The target was a bacterial acylphosphatase, a small enzyme that hydrolyses acyl phosphates. The site lay across the exposed face of its β-sheet and an adjoining loop, and the binder was a 120-residue nanobody, numbered sequentially rather than by an antibody scheme.

Target sequence: MEAEKENGQVRLTIHVAGRVQGVFFRESARRKAIELGLTGYARNELDGSVTLEVEGNVQQAKHFLDWCRKGPPLARVQQVIYRVAPSRQEFIGFVVQ

Starting nanobody: DVQLVESGGGLVQAGGSLGLSCAASGTISKIGIWGWYRQAPGKQREMVATSVTGGYINYADSAKGRFTISRDNAKNTVYLQMNSLKPEDTAVYYCNYRGFEPGYEVGTYWGQGTQVTVSS

Modelled complex:
């Protein structure tokens, strides 16, 4: 019954596949995360995908996830998978890796 | 707690075929990314193929049209069928799984590698 999840802090782990490297995805994600008050990181992977983790308010994290489904103008996002967990308050700021 | 075990490597003549498999010994998340990577002597490890839960598949340019990744979720196993092999495909092949569990253990697991040698 106690709904800490509704207004609590969450952690999203996000995998974005498609044409998503070399298109300013990570820097655009940093700017979007700052706009939404989220902390975390974005990292290019060897397989051409981008991994992102964000922590913050559940509503803003949902907005960030929705943004990831489209990405910046030059990106062509083909699949997003993600997992939600309680925040561990691990991040200070948002880092492009 | 998870170990990935590759099998199927070996020596094959150019133009031949070889099937690799990799099984997880333990519980992995149902959502994740299987991958095959390879490393030839003196070169950096490179992606060969990946398969994302939900159907997205990506191949390196060098593998397109010749290699096929597939998965058996019930057996926690990934496969790589390699056809029309070339000497340039000689490498140690590694399987990789990235599971989507909470936190840092989203769980990059690597196998020990299996040698593939393609003779001319």
């Amino acid at each position: 019954m106690e709904a800490e999840k509704e207004n609590g802090q969450v952690r999203l782990t996000i995998h974005v596949a498609g044409r998503v490297q070399g298109v300013f995805f990570r820097e655009s994600a940093r700017r979007k995360a700052i706009e939404l008050g989220l902390t975390g990181y974005a990292r290019n992977e060897l397989d051409g995908s981008v991994t992102l983790e964000v922590e913050g308010n559940v509503q803003q994290a949902k907005h960030f996830l929705d943004w990831c489904r489209k990405g910046p103008p030059l990106a062509r996002v083909q699949q997003v998978i993600y997992r939600v967990a309680p925040s561990r308050q691990e991040f200070i700021g948002f880092v492009v890796q | 707690d998870v170990q990935l075990v590759e099998s199927g490597g070996g020596l094959v003549q150019a133009g031949g075929s070889l099937g690799l498999s990799c099984a997880a010994s333990g519980t992995i998340s149902k959502i994740g990314i299987w991958g095959w990577y390879r490393q030839a002597p003196g070169k950096q490890r490179e992606m060969v193929a990946t398969s994302v839960t939900g159907g997205y598949i990506n191949y390196a340019d060098s593998a397109k049209g010749r290699f096929t990744i597939s998965r058996d979720n019930a057996k926690n196993t990934v496969y790589l069928q390699m056809n029309s092999l070339k000497p340039e495909d000689t490498a140690v092949y590694y399987c990789n799984y990235r599971g989507f569990e909470p936190g840092y253990e989203v769980g990059t697991y690597w196998g020990q590698g299996t040698q593939v040698t393609v003779s001319s």

All structures and binding effects here were computed, not measured, and could be mistaken. At the start, the binder's CDR1 rested on target H15 and I81, while CDR2 reached from target D47 to Q79. In CDR3, R98 formed salt bridges with target E45 and D47, and F100 lay across the sheet.

The first design carried I31L/V52Y/G103D, and its predicted affinity rose. In CDR2, V52 had packed against target H15, Q79 and I81. Y52 kept I81, reached A17 and hydrogen-bonded to D47 and S49, its ring and hydroxyl suiting a partly polar surface. In CDR3, D103 gained a backbone hydrogen bond to target R88, whereas L31 in CDR1 only grazed I81. Binder R98 lost its bridge to target E45. No swap could be credited alone, and all three entered the working design.

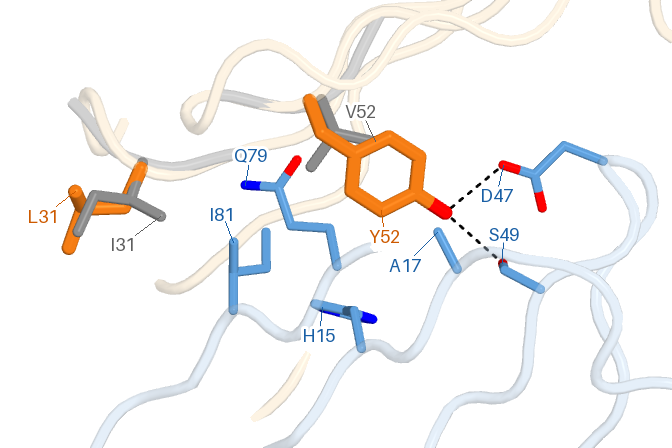
V52Y and I31L near target H15, D47, S49 and I81, with old side chains gray, new ones orange and target residues blue. In every panel, a dashed line is a polar contact in that particular model; the text counts only contacts that most of the models share.

Predicted binding for the Y56S/D103E/E105S variant was far weaker than for the working design. Y56 in CDR2 had covered target A17, Q78 and Q79, which serine was probably too small to do. However, both CDR3 swaps lay near target R88, and without a reliable pose the cause remained open.

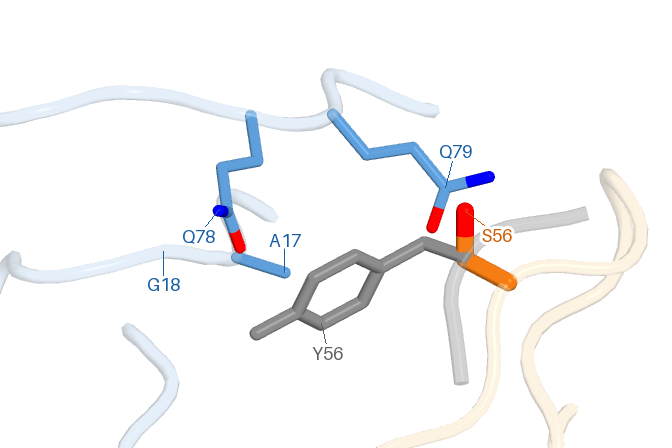
Y56S beside target A17, G18, Q78 and Q79.

Once G54D was made, the binder was expected to grip far more loosely. G54 in CDR2 had only brushed target Q79, yet the variant had no dependable placement. The loop may have needed glycine's flexibility, or lacked room for a charged side chain.

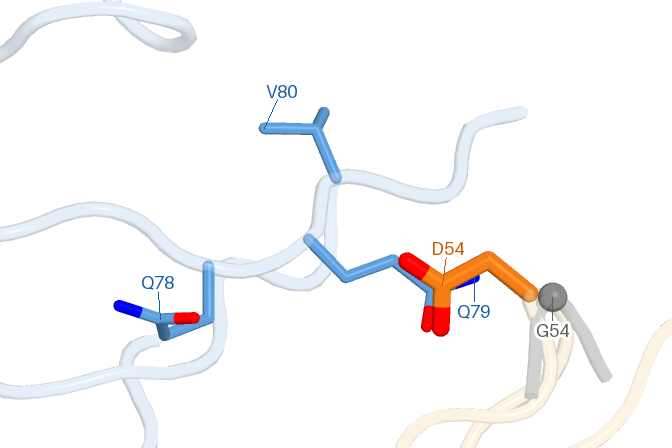
G54D near target Q78, Q79 and V80, with the variant laid onto the earlier pose.

Carrying R98Y/D103Y in CDR3, the binder formed a much weaker predicted interaction, with no settled pose. R98 had packed against target E45, paired with D47 and hydrogen-bonded to S49. Tyrosine offered this acidic patch no positive charge, although replacing binder D103, whose backbone had bonded to target R88, may also have mattered.

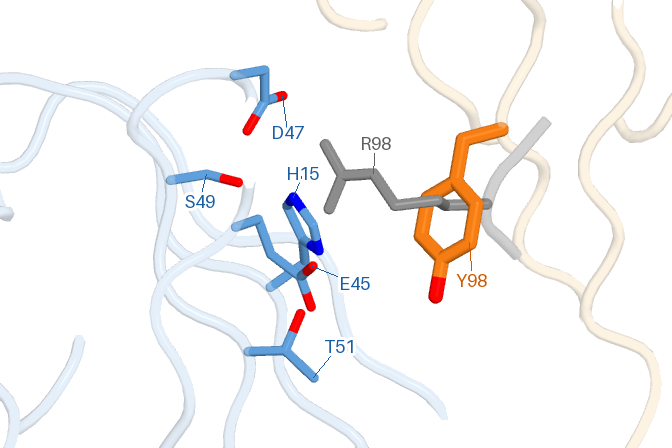
R98Y among target H15, E45, D47, S49 and T51.

The computed effect of G55D/R98H was a large reduction in binding. G55 in CDR2 had scarcely met target Q79. Histidine, shorter than arginine and mostly uncharged, was probably a poor partner for target D47, but the uncertain pose could not separate the two swaps.

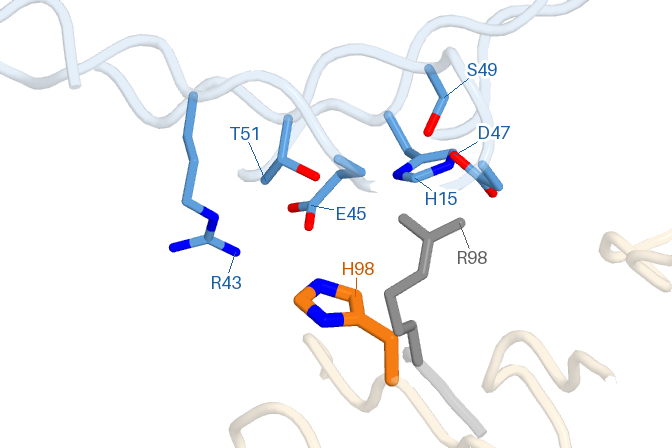
R98H near target R43, E45, D47 and S49.

With R98Y/E101G, predicted affinity fell steeply, and again no trustworthy complex emerged. Arginine's pairing with target D47 was removed, while glycine may have loosened CDR3 where the E101 backbone had bonded to target R83.

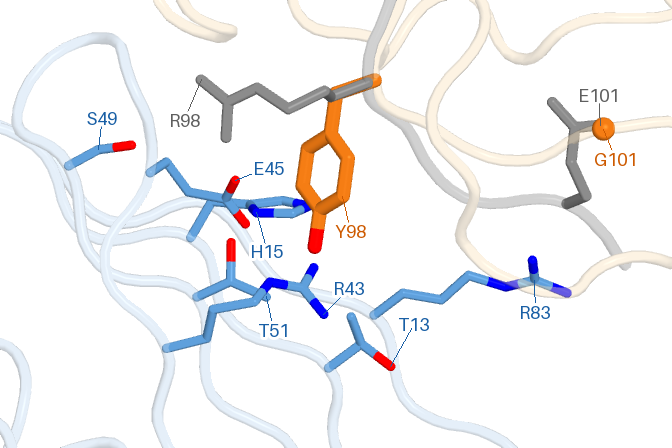
R98Y and E101G near target E45, S49 and R83, with the variant laid onto the earlier pose.

Modelled binding for the Y104T variant was stronger. Y104 in CDR3 had only skimmed target R83, and T104 made no consistent target contact in this model, so the contacts did not explain the gain. The swap was carried forward.

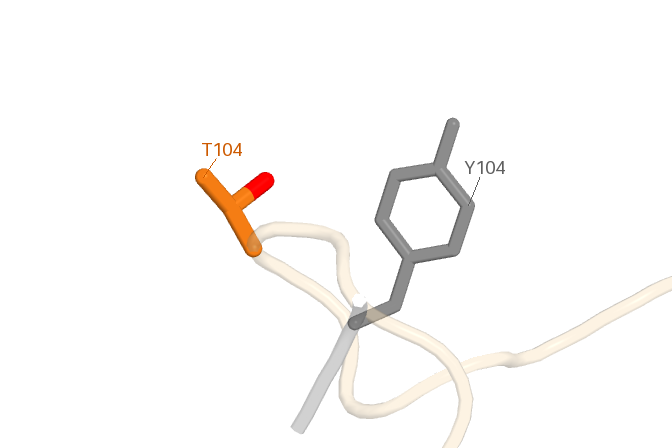
Y104T, with the old binder laid onto the new pose and no target residue close enough to draw.

Once F100L/E101G/P102E was made in CDR3, the binder was predicted to hold about as tightly as the working design. L100 covered the same target residues as F100, namely T13, H15, I81, Y82 and R83, but lacked its backbone bond to R83. G101 stayed peripheral, and E102 settled against target R83. Gains and losses may have cancelled, and none of these swaps was kept.

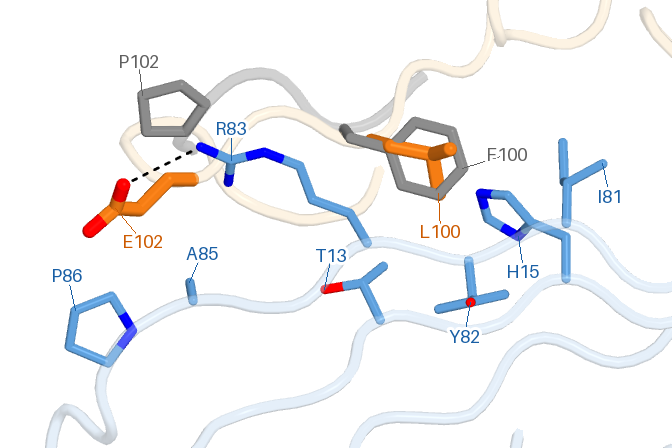
F100L and P102E beside target T13, H15, I81, R83 and A85.

Carrying F100L/T108R, the binder formed a stronger modelled interaction. Leucine again preserved phenylalanine's packing without the backbone bond. Further along CDR3, T108 had made no lasting contact, but R108 formed a salt bridge with target E45, despite lying near the like-charged R43. Binder P102 also gained packing on target R11 and R88, and D103 a backbone bond to target E53. The salt bridge was a plausible contributor, though never tested alone. Both swaps joined the working design.

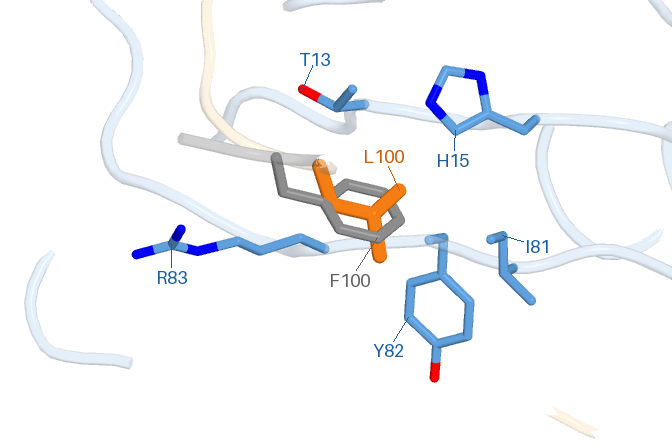
F100L against target T13, H15, I81, Y82 and R83.

The predicted effect of G32N in CDR1 was a reduction in binding. G32 had stayed clear of the target, and N32 only grazed target I81. Binder L31 gained packing on that residue, but Y52 lost it, and P102 left target R88. The added side chain seemed to shift the neighbouring loops.

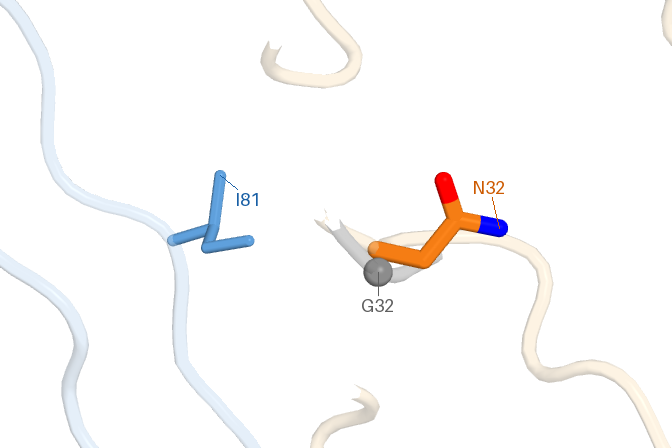
G32N beside target I81.

With G99K in CDR3, computed affinity dropped sharply. The G99 backbone had hydrogen-bonded to target H15, whereas K99 found no stable contact. Despite some new contacts elsewhere, binder T50 and Y56 lost their hydrogen bonds to target D47 and Q79, suggesting that lysine's bulk disturbed the wider fit.

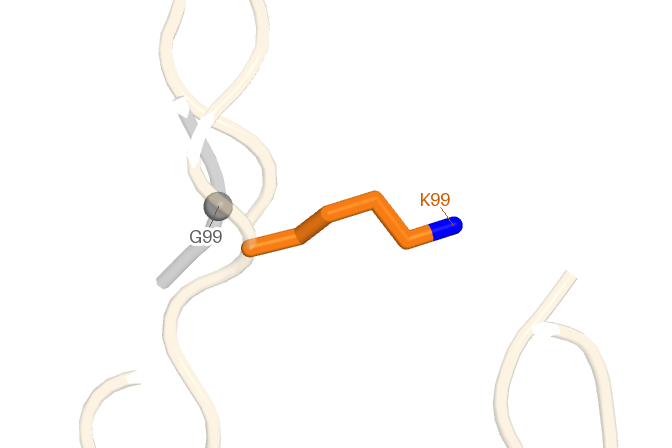
G99K, with no target residue close enough to draw.

Predicted binding for the Y56G/R98L/E101G variant was far lower, with no credible pose. It removed the ring lying on target A17, Q78 and Q79, along with the salt bridges to target D47 and, in the working design, R83. Any of these losses could have contributed.

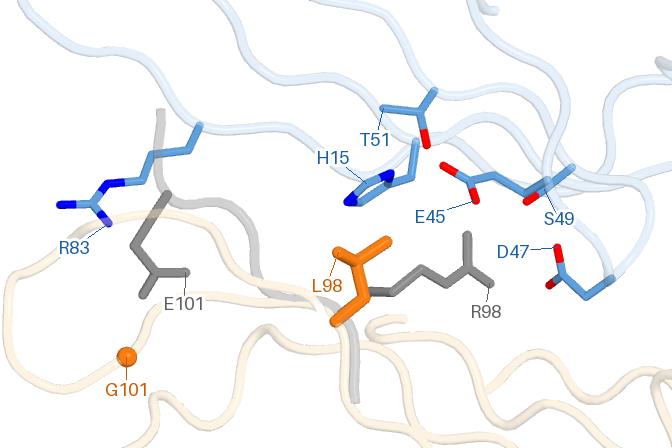
R98L and E101G near target E45, D47 and R83, with the variant laid onto the earlier pose.

Once R98D/L100V/R108K was made in CDR3, the expected grip was much looser. D98 merely brushed target H15, and its negative charge was presumably unwelcome near E45 and D47. The shorter V100 kept target H15 and I81 and gained a backbone bond to R83, but no longer packed on T13, Y82 or R83. K108 remained near target R43 without the compensating bridge to E45.

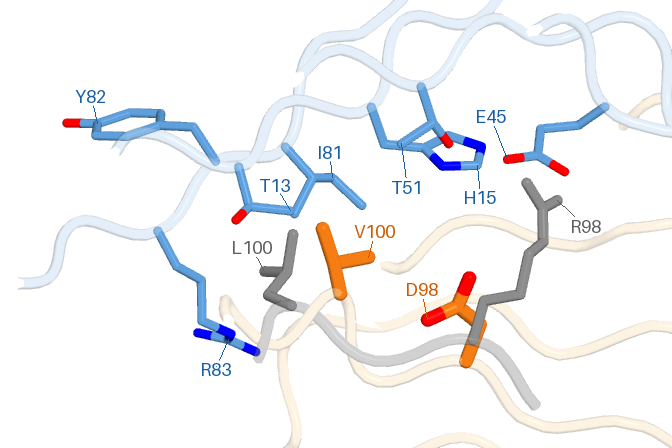
L100V and R98D among target T13, H15, E45, T51 and I81.

Carrying G99F, the binder formed a far weaker predicted interaction. F99 packed against target R83 but lost the backbone bond to H15, while binder P102 and D103 lost their holds on target R11, R88 and E53. As with lysine, a large side chain here appeared to displace CDR3.

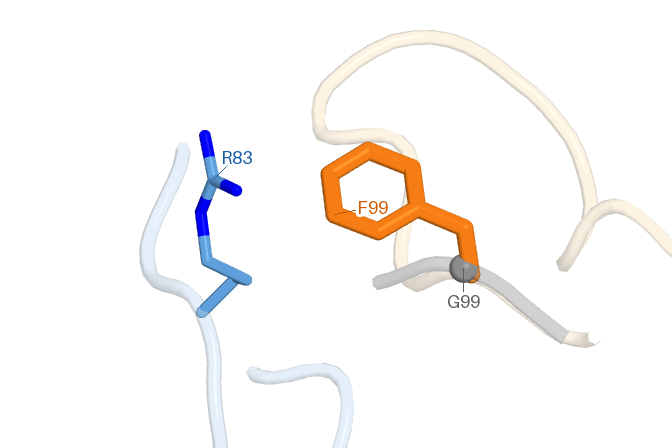
G99F beside target R83.

The modelled effect of G55V/Y56H/D103R was a large loss of binding. Local contacts explained little: V55 still grazed target Q79, H56 kept tyrosine's contacts, and R103 retained the backbone bond to target E53 while reaching E90. Elsewhere, however, binder Y52 lost its bond to target D47, E101 lost its bridge to R83, and E105 came near the like-charged E53.

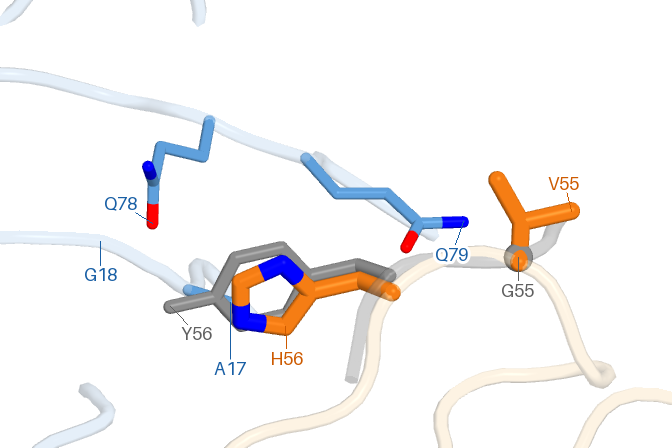
Y56H and G55V near target A17, G18, Q78 and Q79.

With Y56F in CDR2, predicted affinity held about steady. F56 kept the packing on target A17, Q78 and Q79 and the backbone bond to Q79, so the hydroxyl seemed dispensable. The working design retained tyrosine.

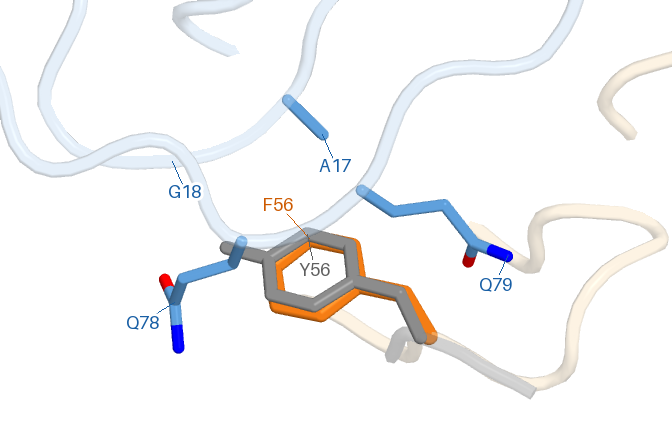
Y56F against target A17, G18, Q78 and Q79.

Computed binding for the R98S/G99T variant was far weaker, and its placement was unreliable. Serine could not replace arginine's salt bridge to target D47, and threonine added a branched side chain where glycine had bonded to target H15. Either change might have sufficed.

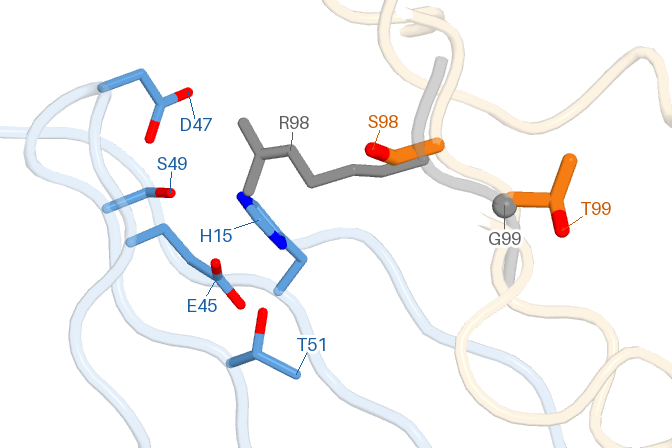
R98S and G99T near target H15, E45, D47 and S49.

The best design overall carried I31L/V52Y/F100L/G103D/Y104T/T108R and was predicted to bind far better than the starting nanobody. In its confidently modelled interface, binder T104 now hydrogen-bonded to target Y41, R43 and E53 and packed against T51 and E53.

Final nanobody: DVQLVESGGGLVQAGGSLGLSCAASGTISKLGIWGWYRQAPGKQREMVATSYTGGYINYADSAKGRFTISRDNAKNTVYLQMNSLKPEDTAVYYCNYRGLEPDTEVGRYWGQGTQVTVSS

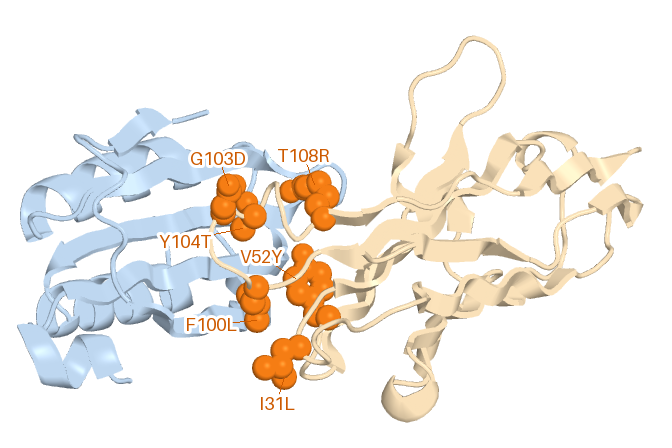
The final complex, with the target pale blue, the binder pale orange and side chains differing from the start as orange spheres.

For this target, the predictions favored arginines at binder positions 98 and 108 facing the acidic target residues D47 and E45. Every design that replaced R98 fared far worse, although each also carried other swaps. The predictions further favored leucine or phenylalanine at 100 across target T13, H15 and I81, tyrosine at 52 reaching target D47 and S49, tyrosine or phenylalanine at 56 over target A17, Q78 and Q79, and a small polar threonine at 104. They argued against reversing the charge at 98 and against replacing the glycines at 32, 54 and 99, where every side chain tried alone weakened modelled binding.